Researcher: The target is the HTH OST-type domain of bovine meiosis regulator and mRNA stability factor 1.

Target sequence: SLKTFAPQVHSLLQTHEGTVPLLSFPDCYAAEFGELEIVQENRGGGVPLEHLITCVPGVNIATAQNGVKVVKWIHNKP

Starting minibinder: SLERLKKMMKLVKRYEEQYKKYENGDEEALKEFAEEVLEVLKEIPEYVANYSFLLEAVEDNSAEMIVSVLNSTMNAFAEEVEAAKNS

Predicted starting complex, target first:
Amino acid sequence: SLKTFAPQVHSLLQTHEGTVPLLSFPDCYAAEFGELEIVQENRGGGVPLEHLITCVPGVNIATAQNGVKVVKWIHNKP
Amino acid sequence: SLERLKKMMKLVKRYEEQYKKYENGDEEALKEFAEEVLEVLKEIPEYVANYSFLLEAVEDNSAEMIVSVLNSTMNAFAEEVEAAKNS
Repeated sequence: SLKTFAPQVHSLLQTHEGTVPLLSFPDCYAAEFGELEIVQENRGGGVPLEHLITCVPGVNIATAQNGVKVVKWIHNKP
Repeated sequence: SLERLKKMMKLVKRYEEQYKKYENGDEEALKEFAEEVLEVLKEIPEYVANYSFLLEAVEDNSAEMIVSVLNSTMNAFAEEVEAAKNS
């Protein structure tokens, strides 16, 4: 459910200084909220996780110079 | 399949026009496009999560949620089409 997932992603960003490496996201999320329901539904060849995360309003994925993807706010916090 | 890929790219291009309408205040056009995308997503098992998210956004009448889910879904469509060219 997006109404459940979105606040959890927002909370995770808030506790990680506004960025979470994409590769770390499943572990960070699981530590706080349990297994990602979305990953469970998309097992075995579903849409890449990054595109499910970007469904969350205000959240995007940026690619650093070295090609590393990070989950971050679309806009800086006030 | 090629037919699915063509449909995906058609929707991606149409979304560009629908997003411009939304920027000008036409939220109903955005919702109608979202409903069309929902019908397409029903047929693509890999997108079950996107279907669920978009349906929830439409049911809530939340333009912000609809735009977020559509942007993400169209990016995923475009990415899948590009990957098919390389494989």

Modeller: All structures here are computed, so every effect on binding is a prediction rather than a measurement.

Researcher: With the starting binder as the template, would you expect p.Glu46Pro + p.Phe53Trp + p.Ser68Trp to destabilise the complex?

Modeller: Yes, it is likely to be greatly destabilised. In the template, binder Glu46 makes a backbone hydrogen bond with target Val47, binder Phe53 sits among target Ser1, Leu2, Phe5, Ile38 and Cys55, and binder Ser68 touches target Pro57. The variant cannot be placed reliably, and no single edit can be blamed. The template stays.

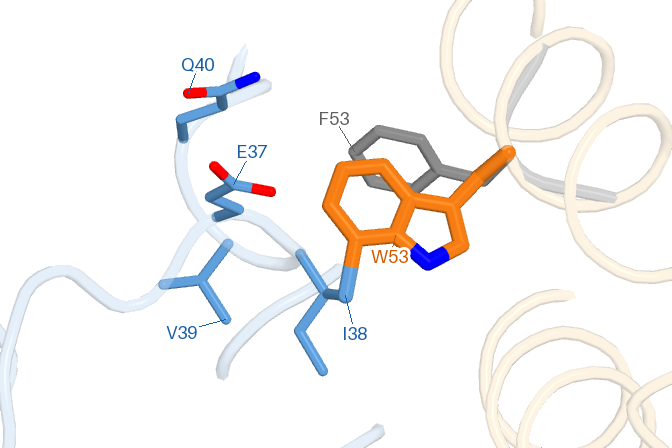
The p.Phe53Trp site with the old binder laid onto the new pose, showing the old side chain in gray, the new in orange, and target Glu37, Ile38, Val39 and Gln40 in blue. Throughout, dashed lines are the polar contacts of just the one model drawn; a bond that most other predictions lack is treated as absent in the text.

Researcher: True or false: relative to the template, p.Ser72Leu would favor binding.

Modeller: False; it is predicted to disfavor binding strongly, and is dropped. Ser72, in binder helix 4, hydrogen bonds to target Thr54 and the His51 backbone while touching Cys55. Leucine's placement is uncertain, but its bulkier side chain has no hydroxyl, so it probably fits this polar spot poorly.

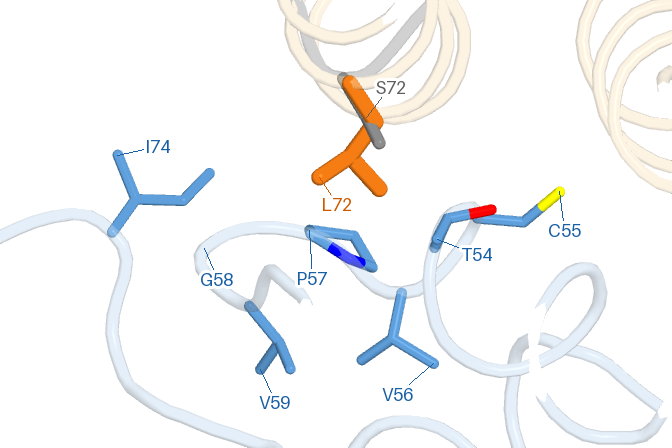
The p.Ser72Leu site, with the old binder laid onto the new pose, near target Thr54, Cys55, Pro57 and Ile74.

Researcher: Does p.Glu46Pro alone reduce binding?

Modeller: No, it slightly increases predicted binding, and this variant becomes the template. The binder loop residue trades its backbone hydrogen bond with target Val47 for contact with target Gly46. Proline restricts the backbone, which may help hold the loop in a suitable shape.

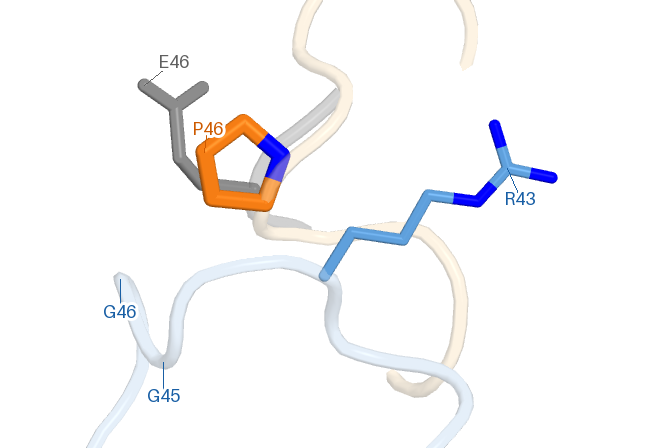
The p.Glu46Pro site beside target Arg43, Gly45 and Gly46.

Researcher: Does the binder bind better with p.Glu56Tyr?

Modeller: No, it is expected to bind far worse, so the template stands. Glu56, in binder helix 3, hydrogen bonds to target Ser1 and the backbone of Leu2 and Lys3. A carboxylate suits the exposed amides at the start of a helix, and tyrosine probably cannot cap them in the same way. The variant has no dependable docking position.

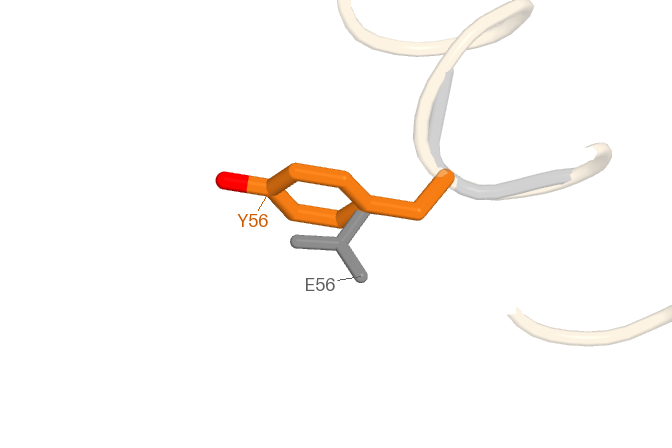
The p.Glu56Tyr site, with the old binder laid onto the new pose and no target residue close enough to draw.

Researcher: How does p.Leu11Ala + p.Leu41Ile + p.Ser68Trp alter recognition of the target?

Modeller: Predicted recognition worsens sharply, and the edits are discarded. Leu11 and Leu41, in binder helices 1 and 2, have no persistent target contact, while binder Ser68 meets target Pro57. Changing the leucines might disturb the binder's own fold, but the new arrangement is uncertain and the effects cannot be separated.

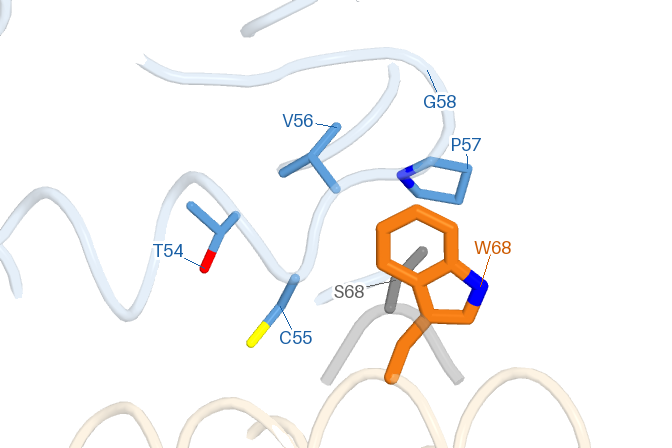
The p.Ser68Trp site with target Thr54 through Gly58.

Researcher: Would you expect p.Asn50Pro to destabilise the complex?

Modeller: No, stability likely stays about the same. Asn50, in binder helix 3, only grazes the target, whereas proline rests against target Leu52 and Cys55. Nearby, binder Val48 gains a backbone hydrogen bond to target His51, but binder Tyr47 and Ala49 lose target Val47 and Leu52, respectively. Gains and losses may cancel, and the template keeps asparagine.

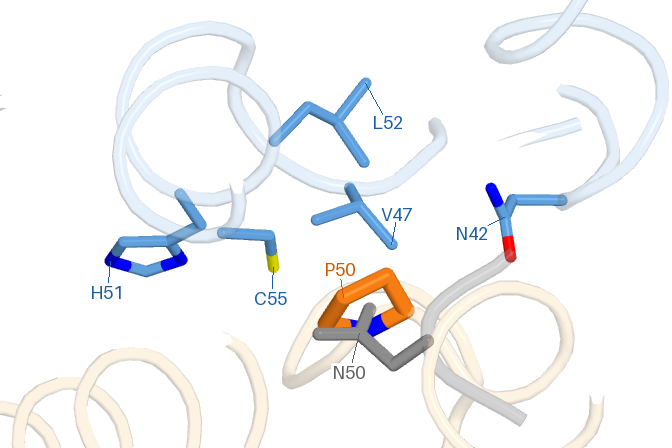
The p.Asn50Pro site with target Val47, His51, Leu52 and Cys55.

Researcher: True or false: p.Ala49Ile + p.Phe53Trp + p.Ser68Trp would favor binding.

Modeller: False; modelled binding is far weaker, so the template is unchanged. Binder Ala49 touches target Leu52, binder Phe53 occupies the adjoining hydrophobic patch, and binder Ser68 meets target Pro57. All three side chains grow, but without a trustworthy pose the contacts cannot explain the loss.

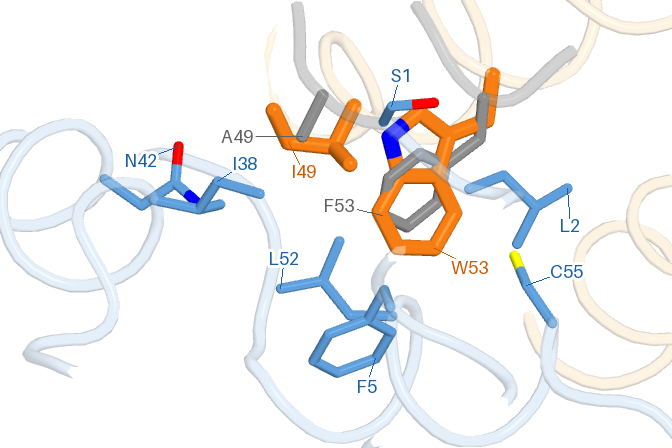
The p.Ala49Ile + p.Phe53Trp sites with target Leu2, Phe5, Ile38, Leu52 and Cys55.

Researcher: Does p.Glu56Gln reduce binding?

Modeller: Yes, predicted binding falls steeply, and glutamate stays. Glutamine is similar in size and can still hydrogen bond, yet no convincing complex emerges. Together with the tyrosine result, this suggests that the negative charge matters where the binder meets target Ser1 and the Leu2 and Lys3 backbone.

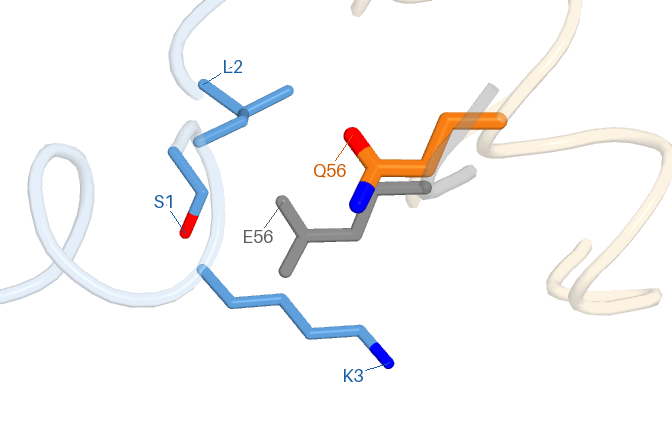
The p.Glu56Gln site with target Ser1, Leu2 and Lys3.

Researcher: Does the binder bind better with p.Val48Gly?

Modeller: No, computed binding is about the same. Val48, in binder helix 3, only brushes target Glu41, and glycine makes no lasting contact. This side chain appears to contribute little to the interface. The edit is not carried forward.

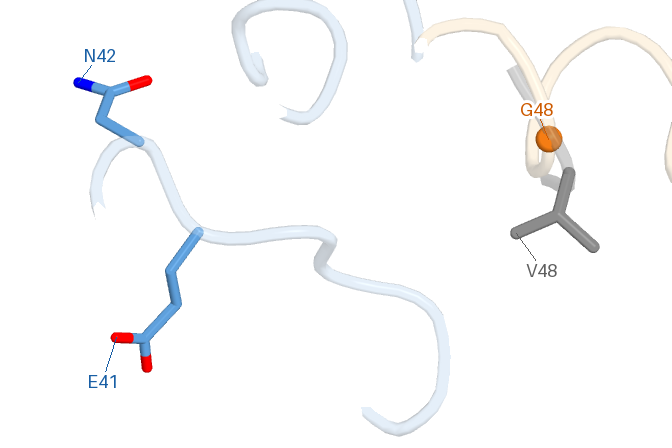
The p.Val48Gly site near target Glu41 and Asn42.

Researcher: How does p.Ala49Ile + p.Asn50Met + p.Phe53Trp alter recognition?

Modeller: Recognition is predicted to improve, making this the new template. Along binder helix 3, Ile49 keeps target Leu52 and adds Ile38. Binder Met50 settles against target Val47, His51 and Leu52, which asparagine only skims. Binder Trp53 retains phenylalanine's partners and adds target Leu52. In helix 4, binder Ser72 gains hydrogen bonds to the backbone of target Thr54 and Cys55. Larger nonpolar side chains plausibly cover the hydrophobic patch more fully, though the credit belongs to the set.

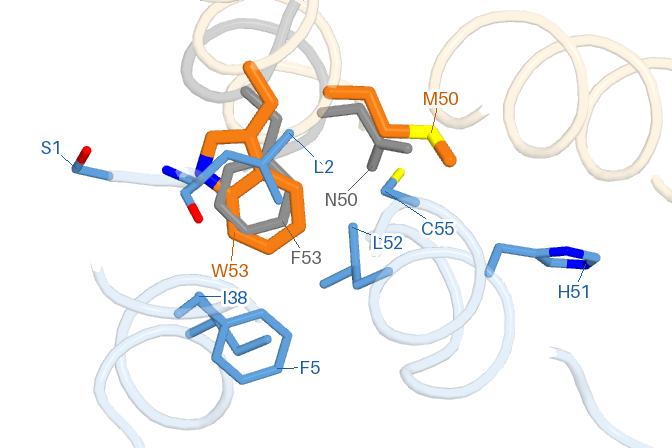
The p.Asn50Met + p.Phe53Trp sites with target Leu2, Phe5, Ile38, His51, Leu52 and Cys55.

Researcher: Would you expect p.Met65Trp to destabilise the complex?

Modeller: No, stability is likely about the same. Met65, in binder helix 4, touches target Leu2, and tryptophan extends this to Lys3, Ala6 and Pro57. However, binder Asp60 no longer lies against target Lys3, among other shifts. The wider footprint brings no clear benefit, so methionine stays.

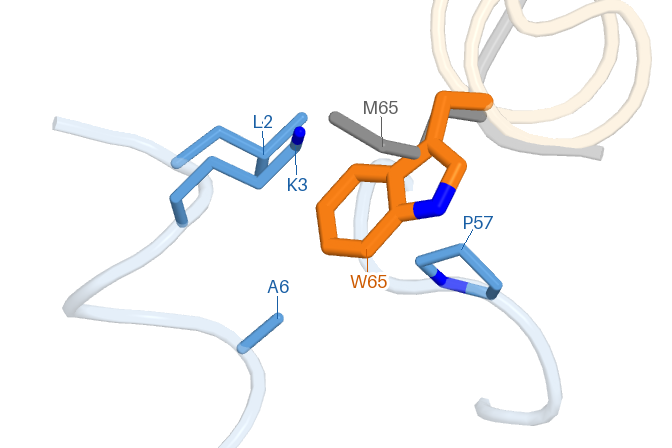
The p.Met65Trp site with target Leu2, Lys3, Ala6 and Pro57.

Researcher: True or false: p.Trp53Phe + p.Glu64Asp + p.Asn75Tyr would favor binding.

Modeller: False; it is predicted to disfavor binding, and the template holds. Binder Phe53 lacks tryptophan's contacts with target Ser1 and Ile38, and binder Ile49 also loses target Ile38. In helix 4, binder Asp64 still meets target Pro57, and binder Tyr75 makes fuller contact with target His51. Thinner coverage of the hydrophobic patch may be responsible, but no edit is isolated.

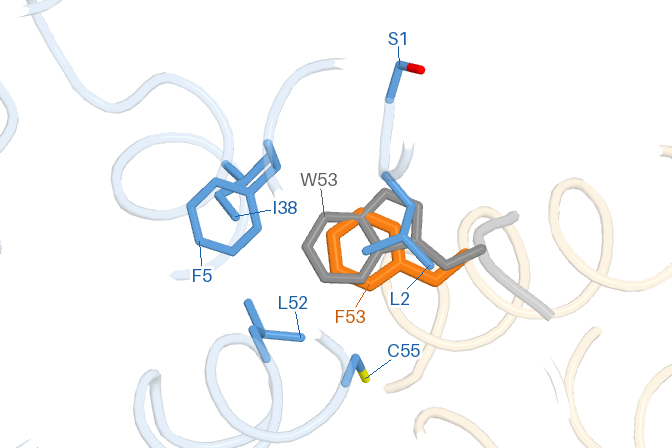
The p.Trp53Phe site with target Ser1, Leu2, Phe5, Ile38, Leu52 and Cys55.

Researcher: Does p.Ser68Trp alone reduce binding?

Modeller: No, it increases predicted binding and joins the template. Serine, in binder helix 4, touches target Cys55 and Pro57. Tryptophan spreads across target Val56, Pro57, Gly58, Ile74, Lys77 and Pro78, and binder Val67 and Asn71 also reach target Pro78. The broad ring seems to extend the interface to the target's C-terminal tail. The earlier variants carrying this edit fare badly, so either their other edits outweigh it or its benefit depends on this template.

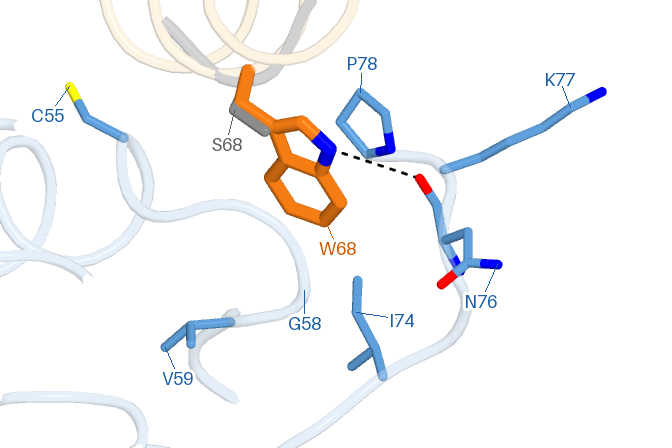
The p.Ser68Trp site with target Cys55, Gly58, Ile74, Lys77 and Pro78.

Researcher: Does the binder bind better with p.Ala76Lys?

Modeller: No, modelled binding is far worse, and alanine stays. Both residues touch target His51 from binder helix 4. Farther away, binder Glu56 loses contact with target Leu2 and its hydrogen bond to the Lys3 backbone. A long, charged side chain may shift the binder, although the local contacts do not explain so large a loss.

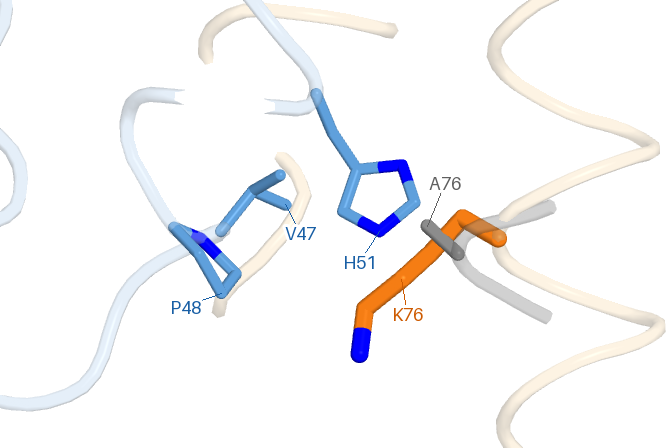
The p.Ala76Lys site with target Val47, Pro48 and His51.

Researcher: How does p.Asn71Val alter recognition?

Modeller: Predicted recognition worsens slightly, so the edit is left out. Asparagine, in binder helix 4, lies against target Pro78, whereas valine meets Lys77. Binder Ser72 gains a hydrogen bond to that lysine, but binder Val67 and Trp68 both lose target Pro78. The tail may sit a little less snugly.

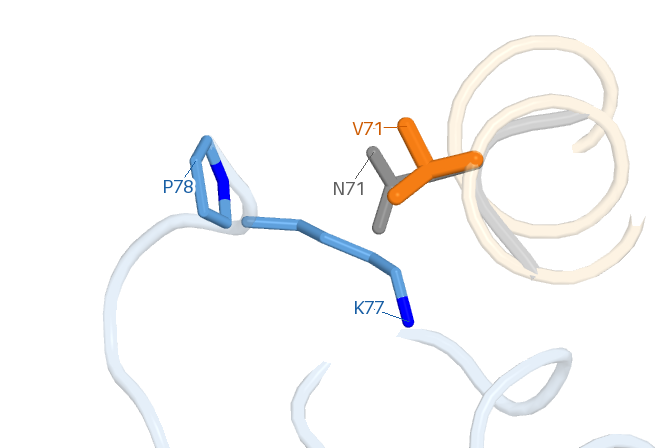
The p.Asn71Val site with target Lys77 and Pro78.

Researcher: Would you expect p.Trp68Ile to destabilise the complex?

Modeller: Yes, the complex is likely destabilised, and tryptophan stays. Isoleucine reaches only target Cys55 and Pro57, much as serine does, giving up contacts that include Ile74, Lys77 and Pro78. Binder Glu56 also loses its hydrogen bond to the target Lys3 backbone. Hydrophobicity alone seems insufficient without the ring's reach.

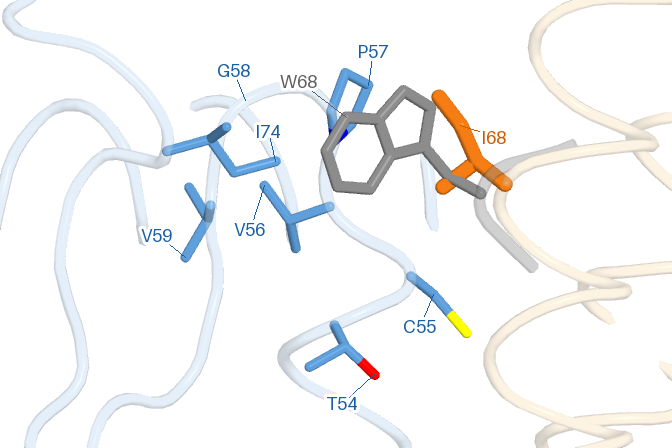
The p.Trp68Ile site with target Cys55, Val56, Pro57, Gly58 and Ile74.

Researcher: True or false: p.Pro46Thr + p.Trp68Ala + p.Ser72Gly would favor binding.

Modeller: False; binding is expected to be much weaker, and the template stands. In this template, binder Pro46 has a backbone hydrogen bond with target Val47, while threonine touches Gly46 instead. Binder Ala68 retains only target Pro57, and binder Gly72 loses serine's hydrogen bonds to target Thr54 and Cys55. Any of these losses could contribute.

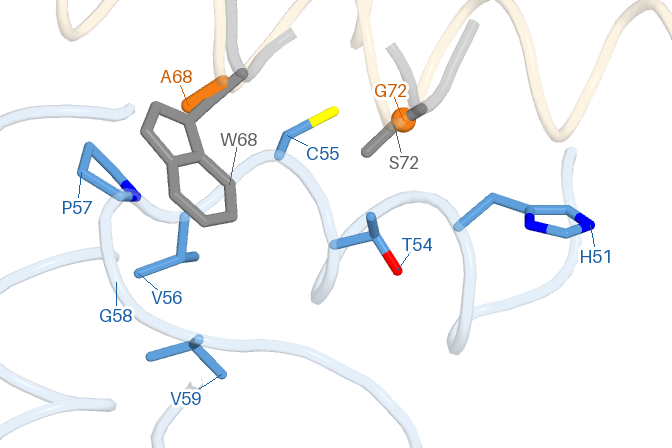
The p.Trp68Ala + p.Ser72Gly sites with target His51, Thr54, Cys55 and Pro57.

Researcher: Which design is best overall?

Modeller: The one carrying p.Glu46Pro + p.Ala49Ile + p.Asn50Met + p.Phe53Trp + p.Ser68Trp. It is predicted to bind far better than the starting binder, and its interface is modelled with confidence.

Final sequence: SLERLKKMMKLVKRYEEQYKKYENGDEEALKEFAEEVLEVLKEIPPYVIMYSWLLEAVEDNSAEMIVWVLNSTMNAFAEEVEAAKNS

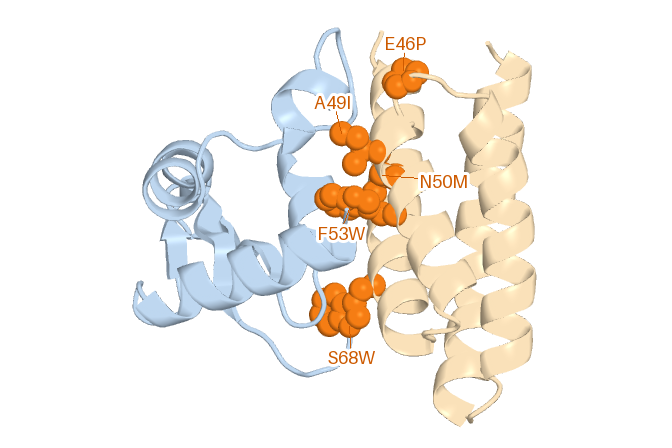
The whole final complex, with the target in pale blue, the binder in pale orange, and side chains that differ from the start as orange spheres.

Researcher: What does this target want from a binder?

Modeller: The predictions favor large nonpolar side chains in two places. Binder Ile49, Met50 and Trp53 together cover the patch around target Leu2, Phe5, Ile38, Val47, Leu52 and Cys55. With those present, a broad aromatic ring at binder position 68 spans the target's Pro57 loop and tail. Proline at binder position 46 adds a small predicted gain.

They also favor keeping the polar anchors. Binder Glu56 places a negative charge at the start of the target's first helix, beside a salt bridge from binder Asp60 to target Lys3. Binder Ser72 offers a small hydroxyl to target Thr54 and Cys55.

The predictions argue against neutralising binder Glu56, putting leucine at 72 or lysine at 76, or shrinking Trp68. Extra bulk is not enough in itself, since tryptophan at binder position 65 touches more of the target without improving predicted binding.